# A Helical Minibinder on a ParE-like Toxin

The target was a ParE-like toxin of the ParDE toxin-antitoxin system from *Prosthecobacter*; the sequence used may be one domain of it. In such systems, the partner antitoxin holds the toxin in check.

Target sequence: MKVAYHAEAQNDFNEIMATLEDISEQHADQFEKEFQQELSKAQKNPFHFHRLTNSSNKRRANIKRYHHHFIYEVDEIANEIRILIIKHDRRHPSYGLNRRWPEV

The starting design was a 70-residue minibinder.

Starting design: MESQEEKIERLRELLERGGDEGPPEVAEEMWNEVVAAARSGEISKEEAVKRLIKLVALFEPDEEDYRALQ

Backbone model:
Amino acid sequence: MKVAYHAEAQNDFNEIMATLEDISEQHADQFEKEFQQELSKAQKNPFHFHRLTNSSNKRRANIKRYHHHFIYEVDEIANEIRILIIKHDRRHPSYGLNRRWPEV
Amino acid sequence: MESQEEKIERLRELLERGGDEGPPEVAEEMWNEVVAAARSGEISKEEAVKRLIKLVALFEPDEEDYRALQ
Repeated sequence: MKVAYHAEAQNDFNEIMATLEDISEQHADQFEKEFQQELSKAQKNPFHFHRLTNSSNKRRANIKRYHHHFIYEVDEIANEIRILIIKHDRRHPSYGLNRRWPEV
Repeated sequence: MESQEEKIERLRELLERGGDEGPPEVAEEMWNEVVAAARSGEISKEEAVKRLIKLVALFEPDEEDYRALQ
């Protein structure tokens, strides 16, 4: 499936990367690599990762070594994974859940 | 006024408060990299503190703990 980022999720990623680059360029590169590895799993099988709740259309993929995760939705009609949130595992569970996709 | 060494000690305590498992191994690696750069003189102690504040904030995003860093 193709990948789309919510504008605020792109900001989440950019802020994490900028912070890591300021601390350690090597770990910034490694974080990006591990993020892409998990994203590739979701692209191959969008239903591989568990739902946030049994009734949710949102799924969580973990970037385990960095204690971060991303939350995405599957749009089967558009054949698209939609990245909504990228955050630390200890960030409040409600962070980013109010984000809405613009209508096309 | 708090010395740079005292700031580093306080930041270490904050990082170690994270969860039952402590800080992730990558946070330890990044911490040691920054401290080593300061000890060798590659960066100043003030610059090391700035980087360690960012490190703690990245892995301990609790707002109360973050305000304590300022």

It sat across a surface made from two target helices, neighboring strands and the loop residues Ser24 and Arg90 to His92. Helix 2 of the binder supplied Val26, which packed on the target's His27, Arg65 and Tyr66. It also supplied Glu29, hydrogen-bonded to His27; Met30, packed among Leu20, Ile23, Ser24 and His27; and Glu33, hydrogen-bonded to Ser24. Pro24, just before this helix, lay against His67.

Binder helix 3 added Lys54, in a salt bridge with Asp22 and in contact with Ile23. Leu55 also met Ile23, while Leu58 covered Thr19, Leu20 and His68. Phe59 packed on the target's Tyr66, and its backbone hydrogen-bonded to His88. In the loop that followed, Glu60 formed a salt bridge with Arg90, and Pro61 lay on His88 and Arg90.

The structures and binding changes described here are computed, not measured, and whether any of these designs really binds is unknown. Each design is compared with the template, the best-ranked design up to that point.

## Glu29Phe, Glu33Asp and Arg51Tyr

This design combined Glu29Phe and Glu33Asp in helix 2 with Arg51Tyr in helix 3. Its predicted affinity was much lower, so the template stayed the same. Glu29 and Glu33 had hydrogen-bonded to the target's His27 and Ser24, while Arg51 only brushed Asp22 and Ile23. The model could not place the new side chains with confidence. One likely factor is that phenylalanine cannot replace glutamate's hydrogen bond to His27, but the three mutations were not separated.

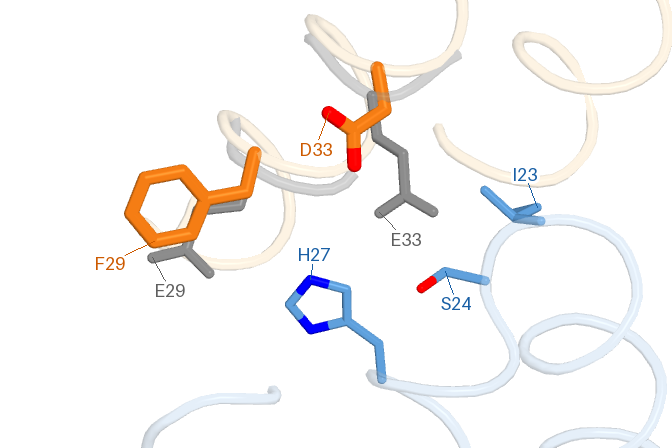
Glu29Phe and Glu33Asp near the target's Ile23, Ser24 and His27, with the old side chains gray, the new ones orange and the target's residues blue. Here and below, any dashes link polar atoms that lie close in one sampled model; the text goes by what most predictions agree on, which may be fewer bonds.

## Met30Val, Glu33Arg and Lys54Glu

Met30Val, Glu33Arg and Lys54Glu were made together, and predicted affinity again fell far below that of the template, which was kept. Met30 had filled a site lined by the target's Leu20, Ile23, Ser24 and His27, Glu33 had bonded to Ser24, and Lys54 had paired with Asp22. No reliable placement emerged for the replacements. Lys54Glu put a negative charge where a positive one had faced Asp22, so repulsion probably contributed, though its share is unknown.

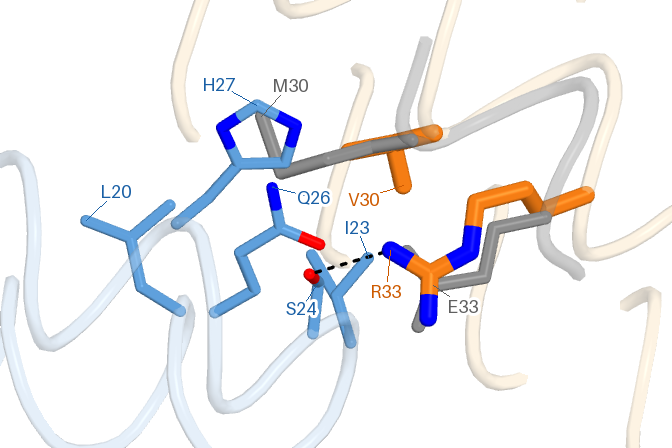
Met30Val and Glu33Arg near the target's Leu20, Ile23, Ser24, Gln26 and His27.

## Val34Tyr

Val34Tyr changed a helix 2 residue that only grazed the target's Ile23. Predicted affinity was much lower, and the template was retained. Tyr34 did gain contacts: it packed on Ile23, and its side chain hydrogen-bonded to that residue's backbone. Meanwhile Glu29 lost its hydrogen bond to and packing on His27, and Met30 lost Leu20. The bulk of tyrosine may have displaced these neighbors, costing more than the new contacts returned.

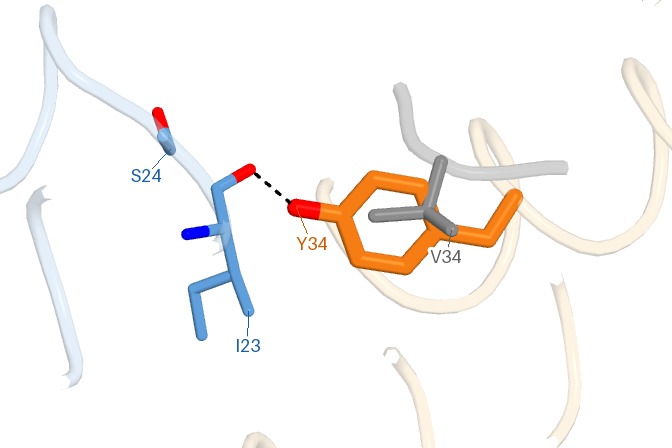
Val34Tyr near the target's Ile23 and Ser24.

## Glu29Val, Lys54Gly and Phe59Leu

The next design carried Glu29Val, Lys54Gly and Phe59Leu. The model predicted a large loss of affinity, leaving the template unchanged. In the template, Glu29 bonded to the target's His27, Lys54 paired with Asp22, and Phe59 packed on Tyr66. The altered residues could not be positioned confidently. Valine and glycine both lack the charged groups they replaced, which is a plausible part of the loss, but the effect of Phe59Leu cannot be singled out.

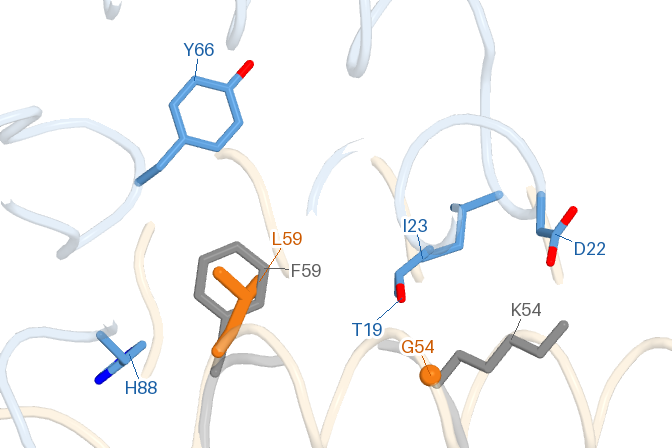
Phe59Leu and Lys54Gly near the target's Thr19, Asp22, Ile23, Tyr66 and His88.

## Leu55Phe

Leu55Phe was a single mutation in helix 3, and its predicted affinity was far lower than the template's, which remained in use. Leu55 had packed on the target's Ile23; Phe55 had no dependable modelled position. Both side chains are nonpolar, so loss of hydrophobic character is not the explanation. The larger aromatic ring may simply have fitted poorly beside Ile23.

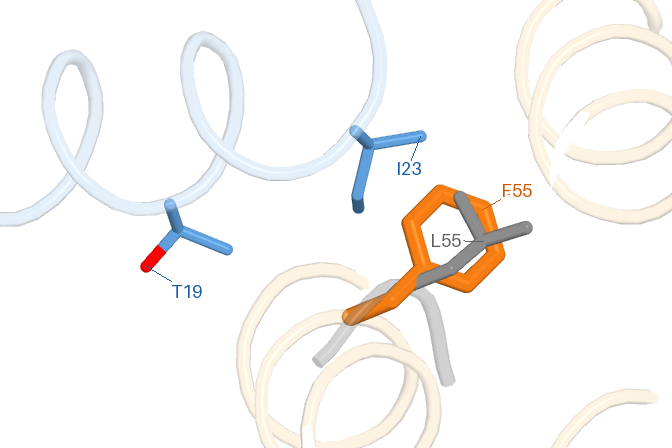
Leu55Phe near the target's Thr19 and Ile23.

## Met30Thr

With Met30Thr as the only mutation, predicted affinity dropped sharply, and the template was not replaced. Met30 had reached the target's Leu20, Ile23, Ser24 and His27 from the middle of helix 2. The position of Thr30 was uncertain in the model. Threonine is shorter and more polar than methionine, so it probably could not cover the same largely nonpolar surface.

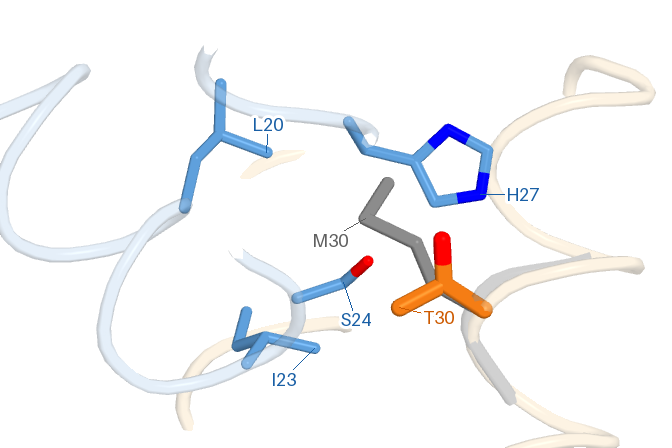
Met30Thr near the target's Leu20, Ile23, Ser24 and His27.

## Val26Pro, Lys54Arg and Leu58Pro

Val26Pro, Lys54Arg and Leu58Pro formed the next set. Predicted affinity was lower, and the earlier template was kept. Pro26 retained the contacts of Val26 with the target's His27, Arg65 and Tyr66, and Arg54 preserved the salt bridge with Asp22. Pro58, however, touched His88 instead of Thr19, Leu20 and His68. Nearby, Phe59 shifted from Tyr66 to His88 and Arg90, and Glu60 lost its salt bridge with Arg90. The lost packing of Leu58 may account for some of the decline, although the mutations came as a group.

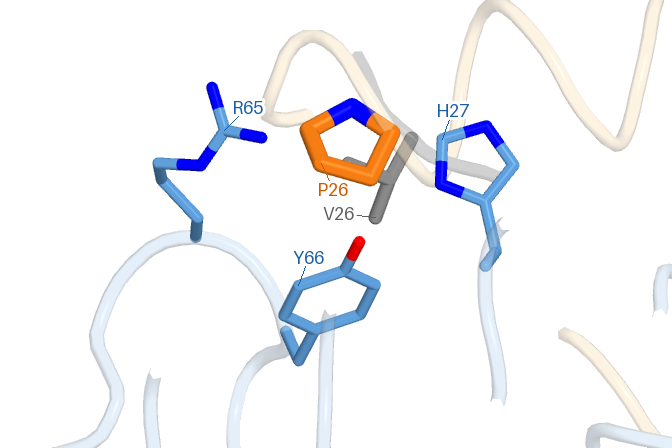
Val26Pro near the target's His27, Arg65 and Tyr66.

## Arg51Asn, Leu55Gly and Phe59Ser

Three helix 3 residues changed here: Arg51Asn, Leu55Gly and Phe59Ser. The result was a much lower predicted affinity, and the template stood. Leu55 had packed on the target's Ile23 and Phe59 on Tyr66, while Arg51 made only slight contact. The model gave no trustworthy arrangement for the new residues. Glycine and serine offer far less nonpolar surface than leucine and phenylalanine, a likely contributor to the loss.

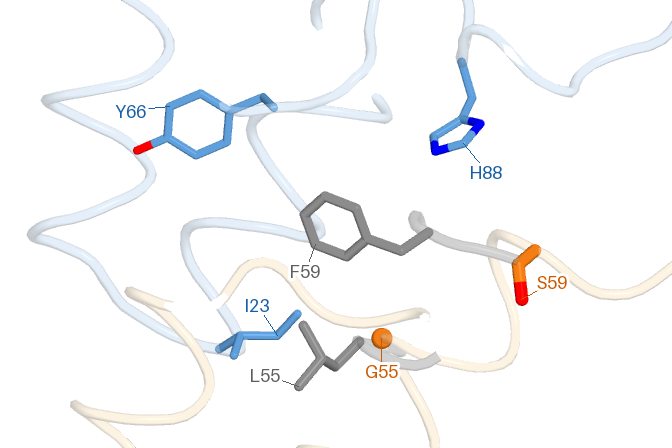
Phe59Ser and Leu55Gly, laid onto the earlier design's pose, near the target's Ile23, Tyr66 and His88.

## Phe59Tyr

Phe59Tyr left predicted affinity essentially unchanged, and the template was not updated. Phe59 had packed on the target's Tyr66 and used its backbone to hydrogen-bond to His88. Tyr59 instead packed on His88, and its side chain hydrogen-bonded to the backbone of Tyr66. Elsewhere, Leu58 lost Thr19 and Pro61 lost His88. The gains and losses may roughly have offset one another.

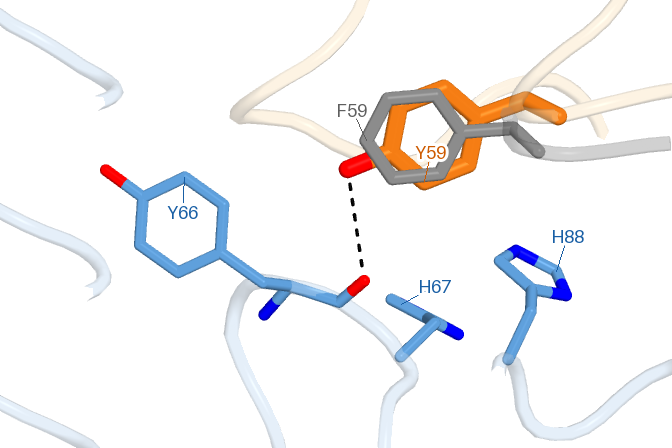
Phe59Tyr near the target's Tyr66, His67 and His88.

## Leu58Asp

Leu58Asp gave a much lower predicted affinity, so the template carried on unaltered. Leu58 had packed on the target's Thr19, Leu20 and His68, whereas Asp58 could not be placed reliably. A charged aspartate is poorly suited to replace leucine's nonpolar contact with Leu20, which probably explains at least part of the effect.

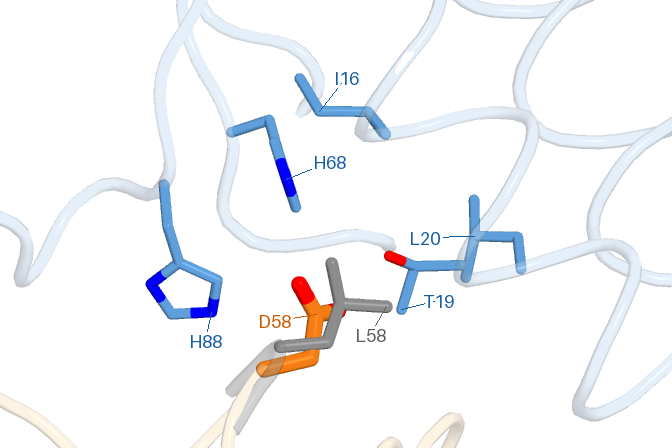
Leu58Asp near the target's Ile16, Thr19, Leu20, His68 and His88.

## Phe59Met

Phe59Met produced a higher predicted affinity and became the new template. Met59 preserved both interactions of Phe59: packing on the target's Tyr66 and a backbone hydrogen bond to His88. The side chain of Arg51 gained a hydrogen bond to the backbone of Asp22, while Pro61 lost its packing on Arg90. Methionine is nonpolar and flexible, which may have let it keep the Tyr66 contact without an aromatic ring.

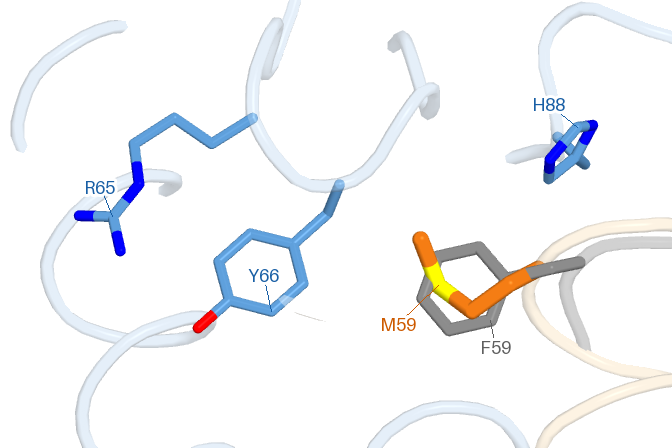
Phe59Met near the target's Arg65, Tyr66 and His88.

## Val26Pro

Val26Pro was now made alone, on the template containing Met59. Predicted affinity was far lower, and that template was kept. Pro26 still packed on the target's His27, Arg65 and Tyr66. There were even additional contacts: backbone hydrogen bonds from Leu58 to His88 and from Pro61 to Arg90, and packing of the binder's own Tyr66 on Arg90. The listed contacts therefore do not explain the loss.

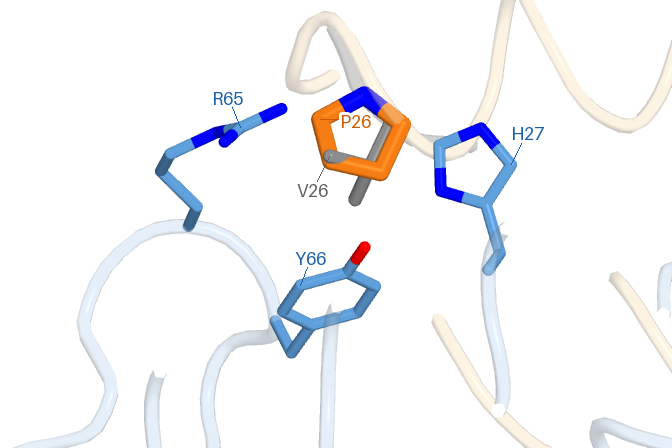
Val26Pro near the target's His27, Arg65 and Tyr66.

## Glu9Ala, Val26Pro and Asp62Glu

Here Val26Pro was joined by Glu9Ala in helix 1 and Asp62Glu in the loop after helix 3. Predicted affinity was again much lower, and the Met59 template remained. Position 9 had no steady target contact before or after. Pro26 kept all three neighbors of Val26, and Glu62 came only marginally close to the target's Arg90. Pro24 lost its packing on His67, but that single change is a thin explanation for so large a drop.

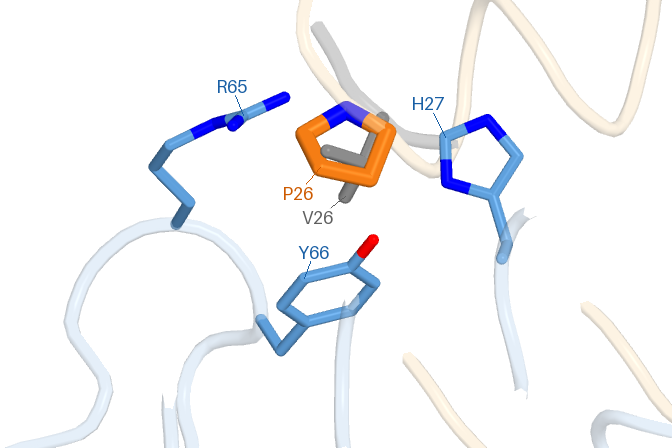
Val26Pro near the target's His27, Arg65 and Tyr66.

## Val34Ile

Val34Ile, a single mutation, brought a much lower predicted affinity, and the template did not change. Like Val34, Ile34 made only slight contact with the target's Ile23, and no other contact differed. The contacts offer no explanation. Isoleucine is somewhat larger than valine, so limited space at this position is possible.

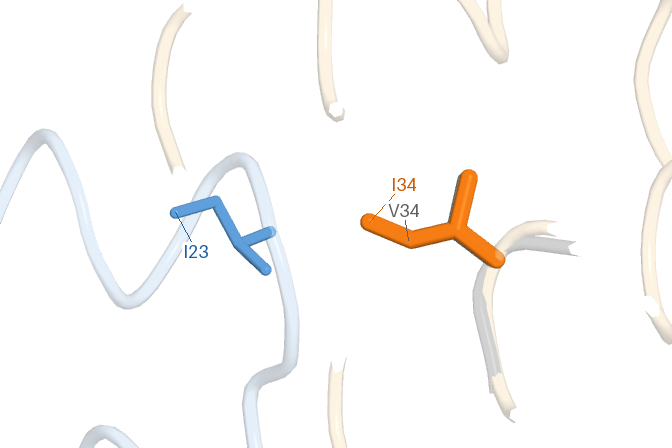
Val34Ile near the target's Ile23.

## Gly18Ser, Val26Pro and Val34Thr

This design paired Val26Pro with Gly18Ser in helix 1 and Val34Thr in helix 2. Its predicted affinity was higher, and all three mutations passed into the template. Ser18 made a backbone hydrogen bond to the target's Arg90, which Gly18 had only grazed. Pro26 kept Arg65 and Tyr66 but lost His27, and Thr34 still met Ile23 only lightly. Arg51 gained packing on Ile23, and Glu60 now packed on His88 and Arg91, though its salt bridge with Arg90 was gone. Met59 lost its contacts with Tyr66 and His88. The new bond at Ser18 may have helped, but the gain belongs to the set.

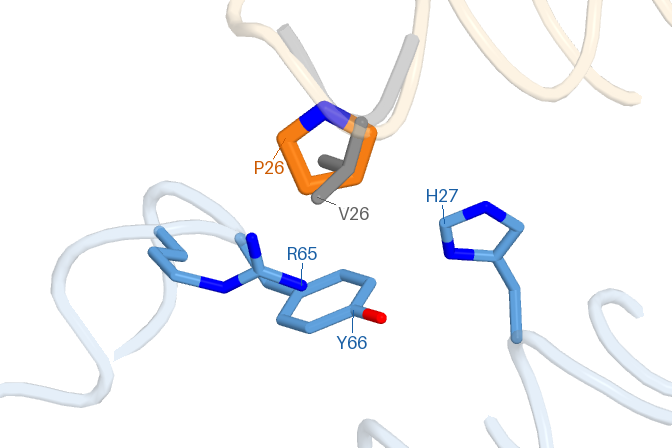
Val26Pro near the target's His27, Arg65 and Tyr66.

## Glu60Asn, Asp62Glu and Tyr66Trp

Glu60Asn, Asp62Glu and Tyr66Trp came next, the last of these in the binder's helix 4. Predicted affinity rose, and the trio was carried forward. Glu60 had packed on the target's His88 and Arg91, with a salt bridge to Arg91 and a backbone hydrogen bond to Arg90; Asn60 only skimmed Arg90. In exchange, the side chain of Glu62 hydrogen-bonded to the backbone of His92, Met59 regained its backbone bond to His88, and Pro61 packed on His88 and Arg90. Binder residue 66 had no steady target contact in either form. The rearranged loop contacts may have outweighed the lost salt bridge, but no single mutation can be credited.

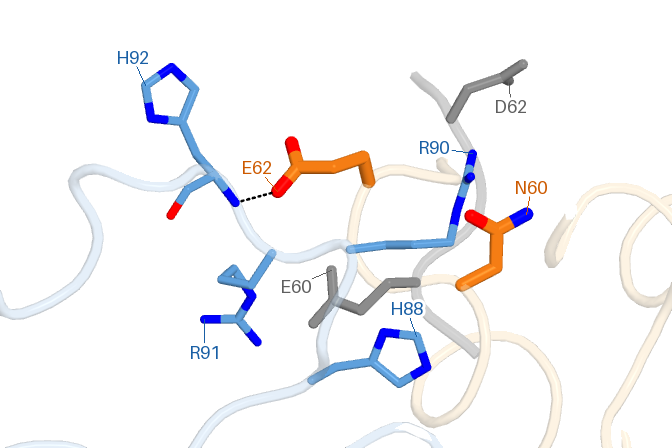
Glu60Asn and Asp62Glu near the target's His88, Arg90, Arg91 and His92.

## Lys54Leu

Lys54Leu left predicted affinity about the same, and the template was kept with Lys54. The lysine had packed on the target's Asp22 and Ile23 and formed a salt bridge with Asp22. Leu54 gave up the salt bridge but packed on Thr19 as well as Asp22 and Ile23. Additional nonpolar contact may have compensated for the lost charge pairing.

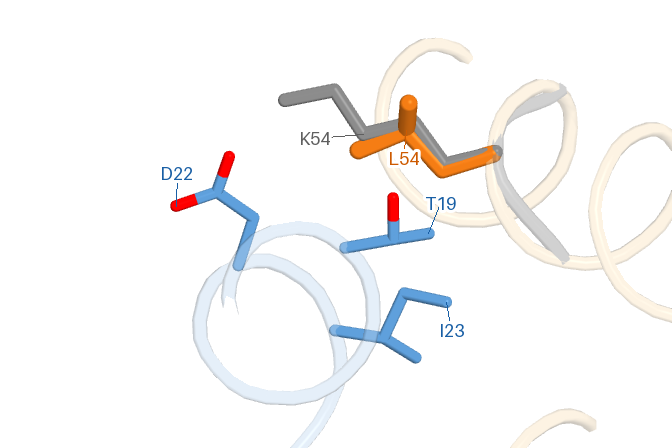
Lys54Leu near the target's Thr19, Asp22 and Ile23.

## The final design

The best-ranked design carried Gly18Ser, Val26Pro, Val34Thr, Phe59Met, Glu60Asn, Asp62Glu and Tyr66Trp. Its predicted affinity was far higher than that of the starting design, and its interface was modelled with confidence.

Final design: MESQEEKIERLRELLERSGDEGPPEPAEEMWNETVAAARSGEISKEEAVKRLIKLVALMNPEEEDWRALQ

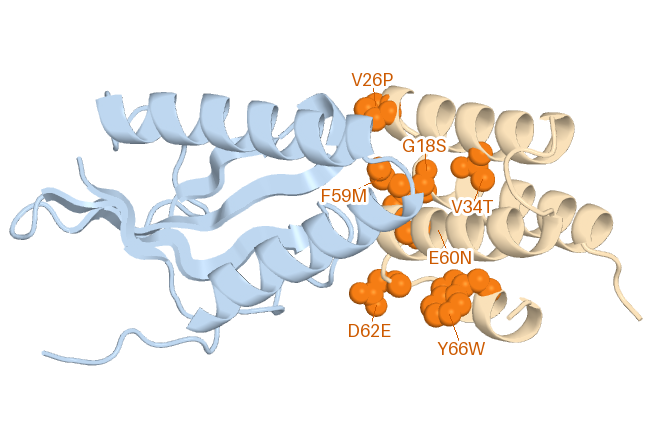
The whole final complex, with the target pale blue, the binder pale orange and the side chains that differ from the start shown as orange spheres.

## What this target wants from a binder

The predictions favor a nonpolar core facing the target's Thr19, Leu20, Ile23 and His68. Met30, Leu55 and Leu58 supplied it. Threonine at 30, phenylalanine at 55 and aspartate at 58 each brought a large predicted loss when made alone, so shortening, enlarging or charging these side chains is best avoided.

Around that core, Glu29 and Glu33 offered hydrogen bonds to His27 and Ser24. Keeping them is sensible, but their replacements were tried only in groups, so the evidence is indirect. At position 54, lysine could pair with Asp22, yet leucine ranked about equally; the salt bridge seems useful rather than essential. Glutamate there would place like charges together, though it was tested only alongside other mutations.

Position 59 favored methionine over phenylalanine, with tyrosine about level with phenylalanine. Leucine and serine appeared only in groups that ranked far lower. Position 34 favored a modest side chain: tyrosine and isoleucine were predicted to be costly, whereas threonine was accepted within a successful set.

Proline at 26 calls for caution. Alone it was predicted to be strongly harmful, yet it belonged to the improved set with Ser18 and Thr34, so its value appears to depend on context. Near Arg90 to His92, the favored loop combined Asn60, Pro61 and Glu62, with the backbone of Ser18 also bonded to Arg90. The separate contributions of Asn60 and Glu62 remain unresolved, as does that of Trp66, which had no steady contact with the target.